User: The target is the 4-fold beta flower protein from Gammaproteobacteria: MTPIFDKDSLLSGWFDGQNLFDLNMGWSGFITGGNVFEPGAVSWLGQVRGDVFLDRDGKPVAWMNKAKPAGTLKPLRPLKPLKPLRPLRPLRPLKPLKPLKPLVKLAPTGGWSRLSYQDWVSGR

The starting antibody Fv, numbered sequentially along each chain, is: VH: QVQLQESGPGLVKPSQTLSLSCTVSGGSINSVFILWSWIRQYPGKGLEWIGYILLGGKTRYNPSLKSRITISQHTSENQFSLKLNSVTVADTAVYYCARLRLGISQHQYFDIWGQGTMVTVSS VL: QSVLTQPPSASGSPGQSVTISCTGTSSNIGDDGYVSWYQHHPGKAPKLIISENSKRPSGVPDRFSGSKSGNTASLTVSGLQAEDEAEYYCSSRDDKGNVVFGGGTKLTVL

Modelled complex:
Amino acid sequence: MTPIFDKDSLLSGWFDGQNLFDLNMGWSGFITGGNVFEPGAVSWLGQVRGDVFLDRDGKPVAWMNKAKPAGTLKPLRPLKPLKPLRPLRPLRPLKPLKPLKPLVKLAPTGGWSRLSYQDWVSGR
Amino acid sequence: QVQLQESGPGLVKPSQTLSLSCTVSGGSINSVFILWSWIRQYPGKGLEWIGYILLGGKTRYNPSLKSRITISQHTSENQFSLKLNSVTVADTAVYYCARLRLGISQHQYFDIWGQGTMVTVSS
Amino acid sequence: QSVLTQPPSASGSPGQSVTISCTGTSSNIGDDGYVSWYQHHPGKAPKLIISENSKRPSGVPDRFSGSKSGNTASLTVSGLQAEDEAEYYCSSRDDKGNVVFGGGTKLTVL
């Protein structure tokens, strides 16, 4: 499990390589084809670029350790999620140990998203 | 083999809360790409979706019933539950729990159903 | 009122074919939507017979077939047998993530 941090470097969730989870290990999103989707309605939430999660406006909303966050131009919303390359795994994730807070402050060129991680994965 | 079994009282008085549980065996309730669902059928009518819950407690409810529904997960018992408030005779139905899968193409389908439980709302 | 429209009844003689329609809108069935079909014998649990518009799960006879065009899905039952007498329901997901069902079709084998 890889920790997900917000704009203030506070732990906000976890990433298993395909799925996003909140701090209580609630399933909050999944990735196919570099795009993040809300699990119930399969609503598009934005793109992932490297270790940086972008909101629907292309602004960084969250990041993983070793990221160099940068925004992009507002991406075109896909009409539907791309098919995953591998079968989805219905495995229960284990809650990881709390990681050390990253020392590096990030200052993306286009600014951060106004959304919190929790508001973003809720589809705001 | 995953199996689902509904449990709860078969008779509920009007204005009270209908409360049902679904026990999952042969698999974990804490699974991604599964939407644990409640569906009902009034006698002589079609199927009506009540709602679902996914890993971590996020829910979606039928808008026509939304104000009266609570669906919850009970991870230690490998169960999920339905509460329907302020019931009337119109809530008399067979209640099913079912496993709704989100598949590879992001389509969805109910692959496993419980046997169903009849709930009668009567004085 | 069901969100998806099905004929309330259909019938055929043994060995014939029957097609049951399921009509929705662009927000649930449409070009990108997926339809599943369920067979329901009274007193039993519903059974999945078609997923992904046209896919048969293991154990479902090949006389059941599904298709979709525009906002309409179709279930075809060929070579009708007495055991095919049941209620049939279509289902999809709308653009808000809600599950929607058709009103059901009672298939009678004459």

All structures and binding changes here come from a computational model, not from measurement.

What does VL R93G do?

Reply: Computed binding goes down sharply. In the starting design, this CDR-L3 arginine rests against target V42, a contact that suits its long hydrocarbon stem. Glycine removes the side chain and loosens the backbone, either of which may explain why the model cannot place the variant reliably.

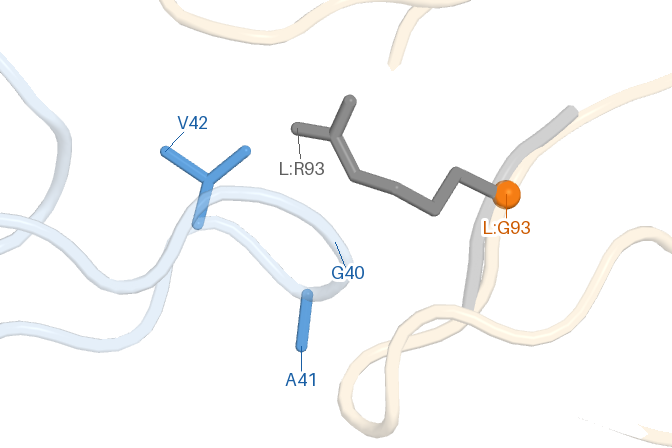
VL R93G is overlaid on the earlier pose near target G40, A41 and V42, with the old side chain gray, the new residue orange and target residues blue. Each close-up shows one of several predicted models, with close polar atoms joined by dashes; the discussion ignores those that don't recur across predictions.

User: What about VH I104W?

Reply: Predicted binding is about the same. In CDR-H3, isoleucine contacts target P84, whereas tryptophan lies against target R86 and P87. VH F33 also picks up target Q18, and VH L55 reaches target P93. These contacts bring no net gain, so the starting sequence remains the working design.

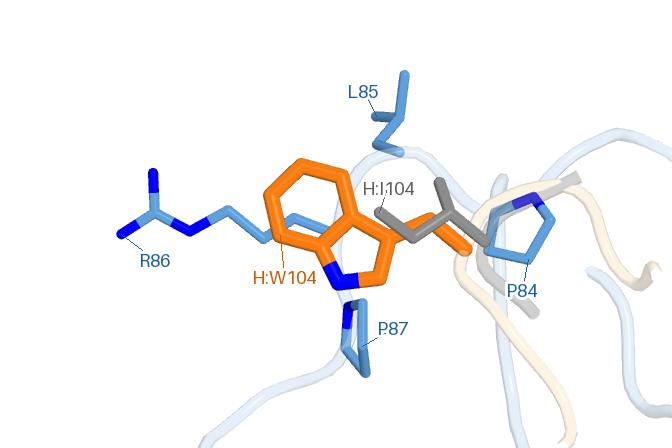
VH I104W is shown beside target P84, L85, R86 and P87.

User: How does VH F33V fare?

Reply: It is far inferior by the score. This CDR-H1 phenylalanine sits against two aromatic target residues, W27 and F30. The variant has no dependable pose, but valine is probably too short to fill the ring's place.

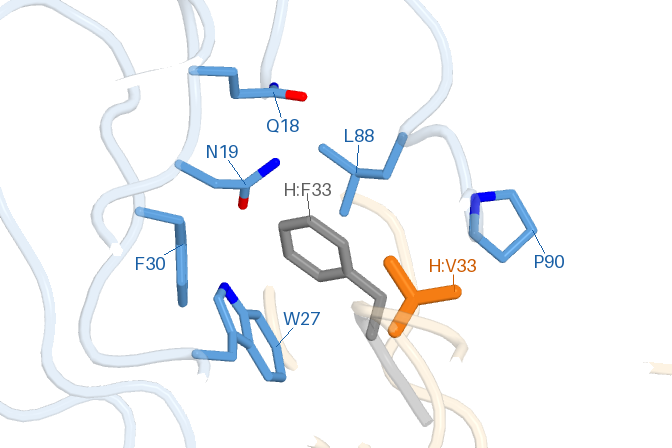
VH F33V is overlaid on the earlier pose near target W27, F30 and P90.

User: And VH F33S?

Reply: It is predicted to diminish binding greatly. Small, polar serine offers little to replace the ring's packing with target W27 and F30, and no convincing complex emerges.

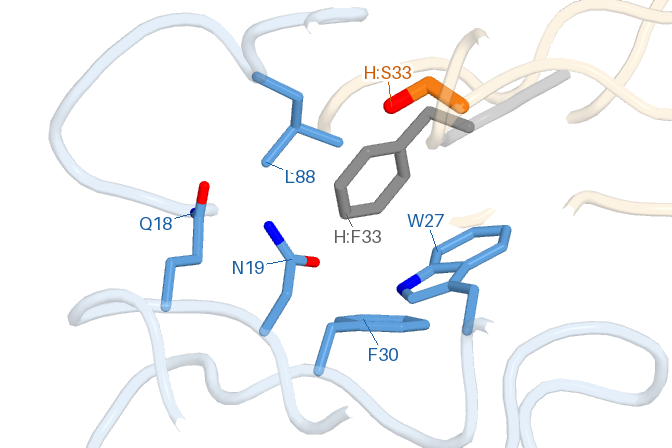
VH F33S is overlaid on the earlier pose near target Q18, W27 and F30.

User: What happens with VH L55E?

Reply: Computed binding falls steeply. This CDR-H2 leucine lies against target W27, and their backbones share a hydrogen bond. Glutamate could in principle keep that bond, so the likelier problem is a charge replacing a nonpolar group beside the ring. The variant's placement is too uncertain to confirm this.

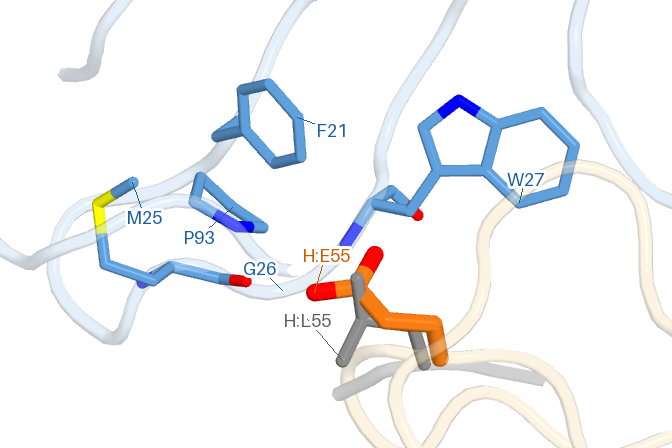
VH L55E is overlaid on the earlier pose near target M25, G26 and W27.

User: What is the effect of VH I34A?

Reply: The variant is much inferior by the score and has no reliable pose. This CDR-H1 isoleucine only grazes target W27, so direct contacts do not explain the loss. It may support the loop that presents VH F33.

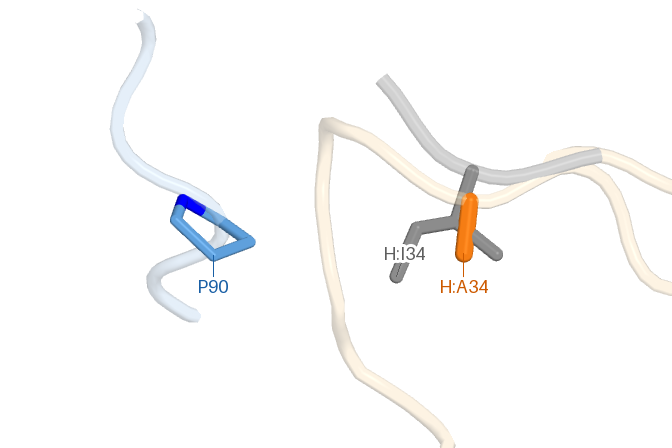
VH I34A is overlaid on the earlier pose near target P90.

User: How about VH F33L?

Reply: Predicted binding drops a long way, and the model finds no trustworthy arrangement. Leucine is sizeable and hydrophobic, which suggests that target W27 and F30 call for something more specific, probably the flat face of an aromatic ring.

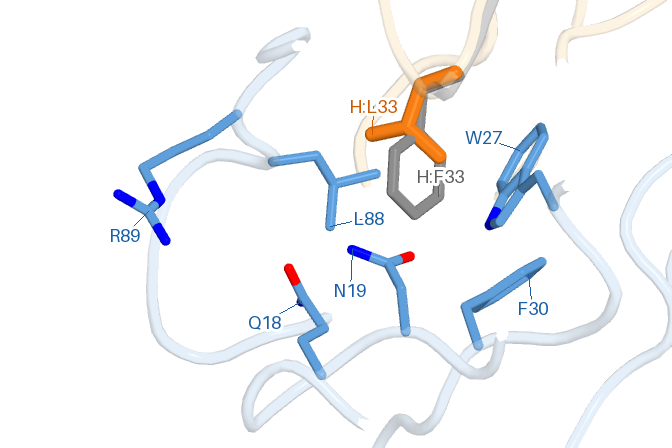
VH F33L is overlaid on the earlier pose near target N19, W27 and F30.

User: What does VH I104E do?

Reply: It is predicted to boost binding greatly, and it enters the working design. The contact with target P84 gives way to packing against target L85 and a hydrogen bond between the two backbones. Elsewhere, VH F33 gains target Q18, VH Q108 hydrogen-bonds to the backbone of target G40, and VL R93 gains target A41. No salt bridge appears for the glutamate, so the benefit may come from how the loop settles more than from charge pairing.

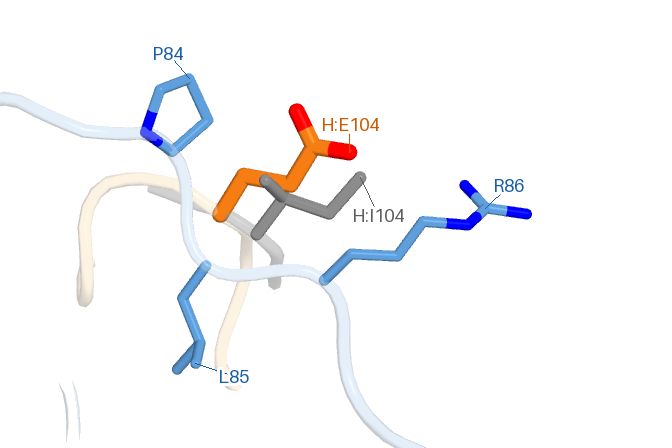
VH I104E is shown beside target P84, L85 and R86.

User: What about VL R93W?

Reply: Computed binding falls far below that of the working design. The arginine now lies along target A41 and V42, while the tryptophan variant cannot be positioned with confidence. A broad, rigid ring may not fit where a slender, flexible chain does.

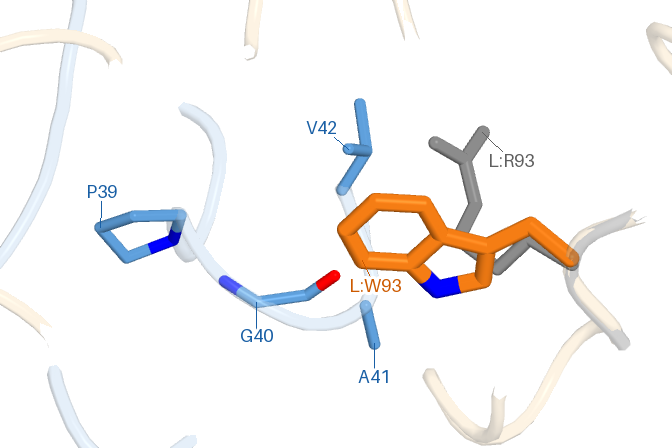
VL R93W is overlaid on the earlier pose near target P39, G40, A41 and V42.

User: And VH E104Y?

Reply: This variant is inferior by the score. Tyrosine rests on target R86 and P87, giving up the packing and backbone bond with target L85. New contacts from VH V32 to target N19 and from VL D32 to target K80 apparently do not compensate, and glutamate stays.

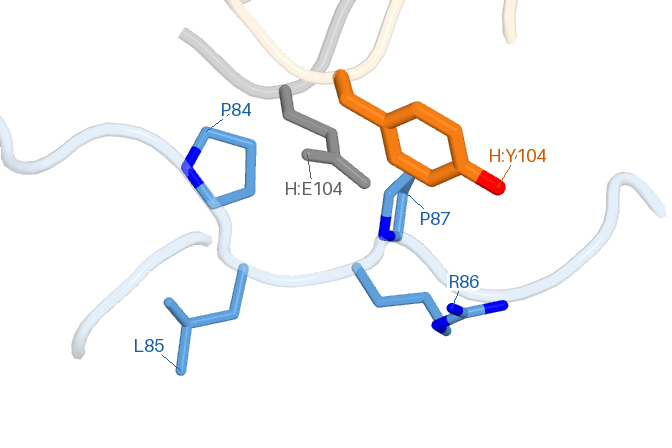
VH E104Y is shown beside target P84, L85, R86 and P87.

User: How does VH F33V fare in the current working design?

Reply: It is predicted to diminish binding severely here too. Phenylalanine now contacts target Q18, N19, W27, F30, L85 and P87. Valine merely brushes target W27 and P90, and the binder shifts position, which supports the idea that the ring anchors the interface.

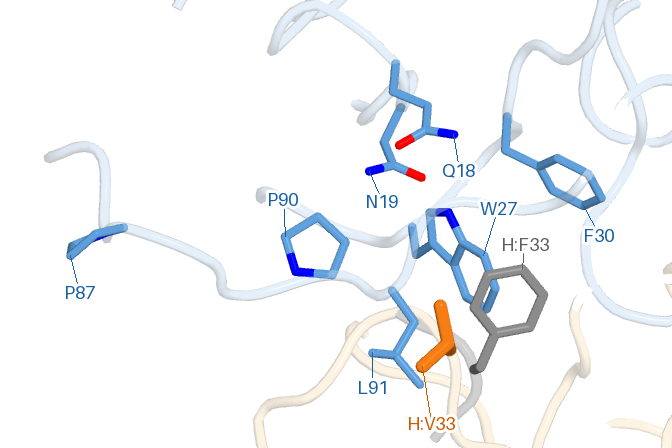
VH F33V is shown among target Q18, N19, W27, F30, P87 and P90.

User: What happens with VL R93Y?

Reply: Computed binding goes down heavily. Arginine's packing against target A41 and V42 is replaced by glancing contact with target A41 and K80. With glycine and both aromatics faring poorly, the position seems to depend on arginine's reach, shape or charge.

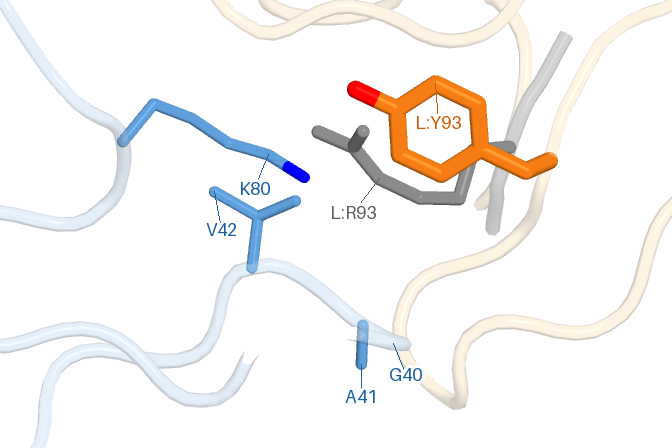
VL R93Y is shown beside target G40, A41, V42 and K80.

User: What is the effect of VH S105E?

Reply: It is inferior by the score. Neither residue at this CDR-H3 position keeps a steady hold on the target. VH N30 gains a backbone hydrogen bond with target R92, which VH L55 also contacts, so the contacts leave the decline unexplained.

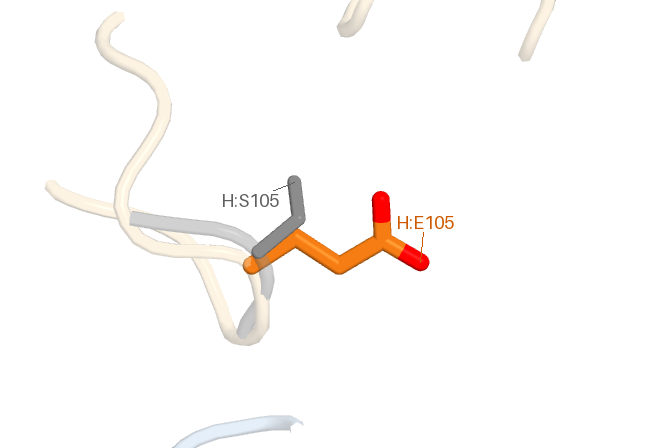
VH S105E is shown with no target residue close enough to draw.

User: How about VH Q106L?

Reply: Computed binding goes up, and the change joins VH I104E in the working design. Glutamine at this CDR-H3 position lies against only target V42. Leucine keeps that contact and adds target F30, F37, P81 and L85. All are nonpolar, so leucine probably fills the patch without the cost of burying a polar amide.

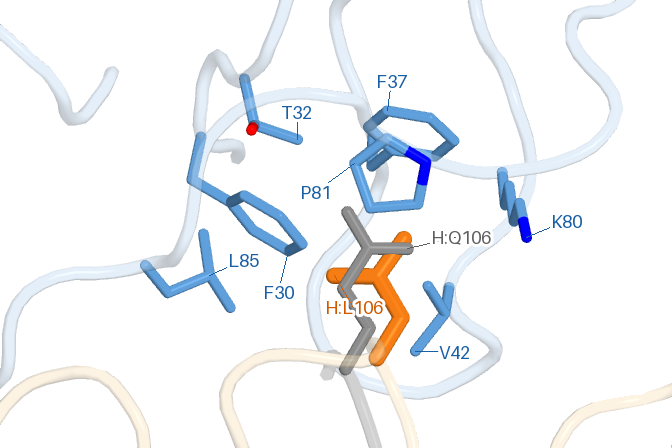
VH Q106L is shown among target F30, F37, V42, P81 and L85.

User: What does VL D31E do?

Reply: The variant is level with the working design by the score and is not kept. The change lengthens an acidic CDR-L1 side chain that has no lasting target contact in either form. VH Q108 loses a hydrogen bond to the backbone of target P39, at no evident cost.

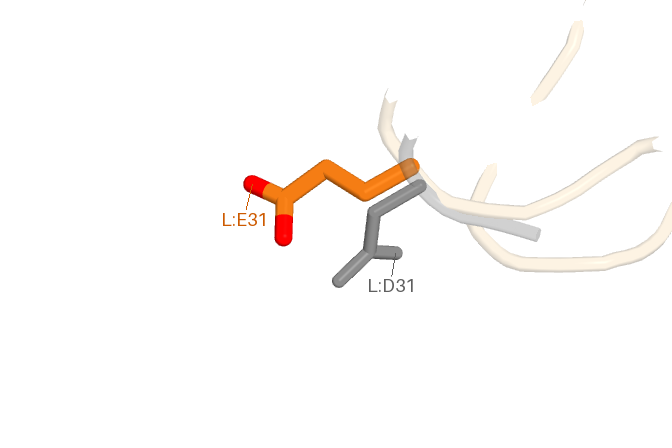
VL D31E is shown with no target residue close enough to draw.

User: And VH E104T?

Reply: Predicted binding is essentially unchanged, so glutamate stays. With VH L106 present, glutamate only skims target P84 and L85, and threonine likewise skims target L85 and P87. The bond from VH Q108 to target P39 is again lost. A negative charge at VH 104 thus seems unnecessary in this background.

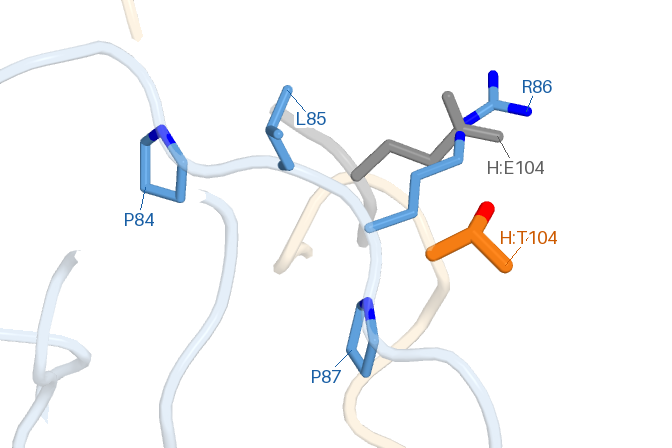
VH E104T is shown beside target P84, L85, R86 and P87.

User: Which design is best overall?

Reply: VH I104E/Q106L, with VL unchanged, is far superior to the start by the score, and its interface is predicted with moderate confidence. Its sequence is: VH: QVQLQESGPGLVKPSQTLSLSCTVSGGSINSVFILWSWIRQYPGKGLEWIGYILLGGKTRYNPSLKSRITISQHTSENQFSLKLNSVTVADTAVYYCARLRLGESLHQYFDIWGQGTMVTVSS VL: QSVLTQPPSASGSPGQSVTISCTGTSSNIGDDGYVSWYQHHPGKAPKLIISENSKRPSGVPDRFSGSKSGNTASLTVSGLQAEDEAEYYCSSRDDKGNVVFGGGTKLTVL

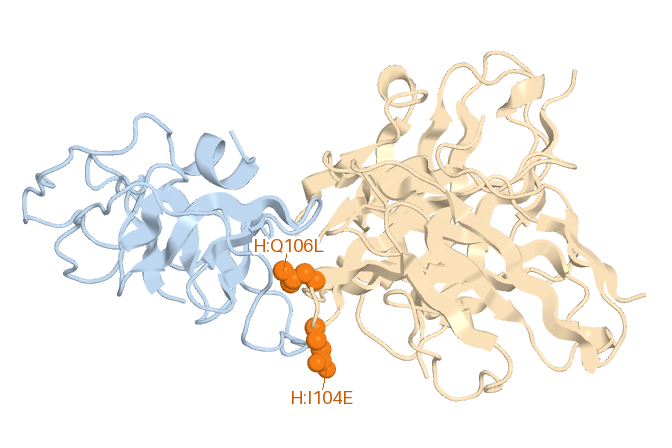
The whole complex shows the target in pale blue and the binder in pale orange, with VH E104 and L106 as orange spheres.

User: What does this target want from a binder?

Reply: The predictions favor nonpolar packing around target W27, F30, V42 and L85. That means phenylalanine at VH 33, leucine over glutamine at VH 106, and leucine over glutamate at VH 55, whose backbone bonds to target W27. They also favor keeping isoleucine at VH 34 and arginine at VL 93, which in the final design lies along target A41 and V42 and bonds to the A41 backbone. At VH 104, glutamate outperforms isoleucine and tyrosine, while threonine does about as well once VH L106 is present.

Other modelled contacts are untested by any change. VH V32, L54 and L102 extend the nonpolar packing, VH K58 and R60 form salt bridges with target E38, and VH Y52 and Q108 bond to the backbone of target G40.

The predictions argue against smaller, nonaromatic residues at VH 33, alanine at VH 34, glutamate at VH 55 or 105, and glycine or bulky aromatics at VL 93.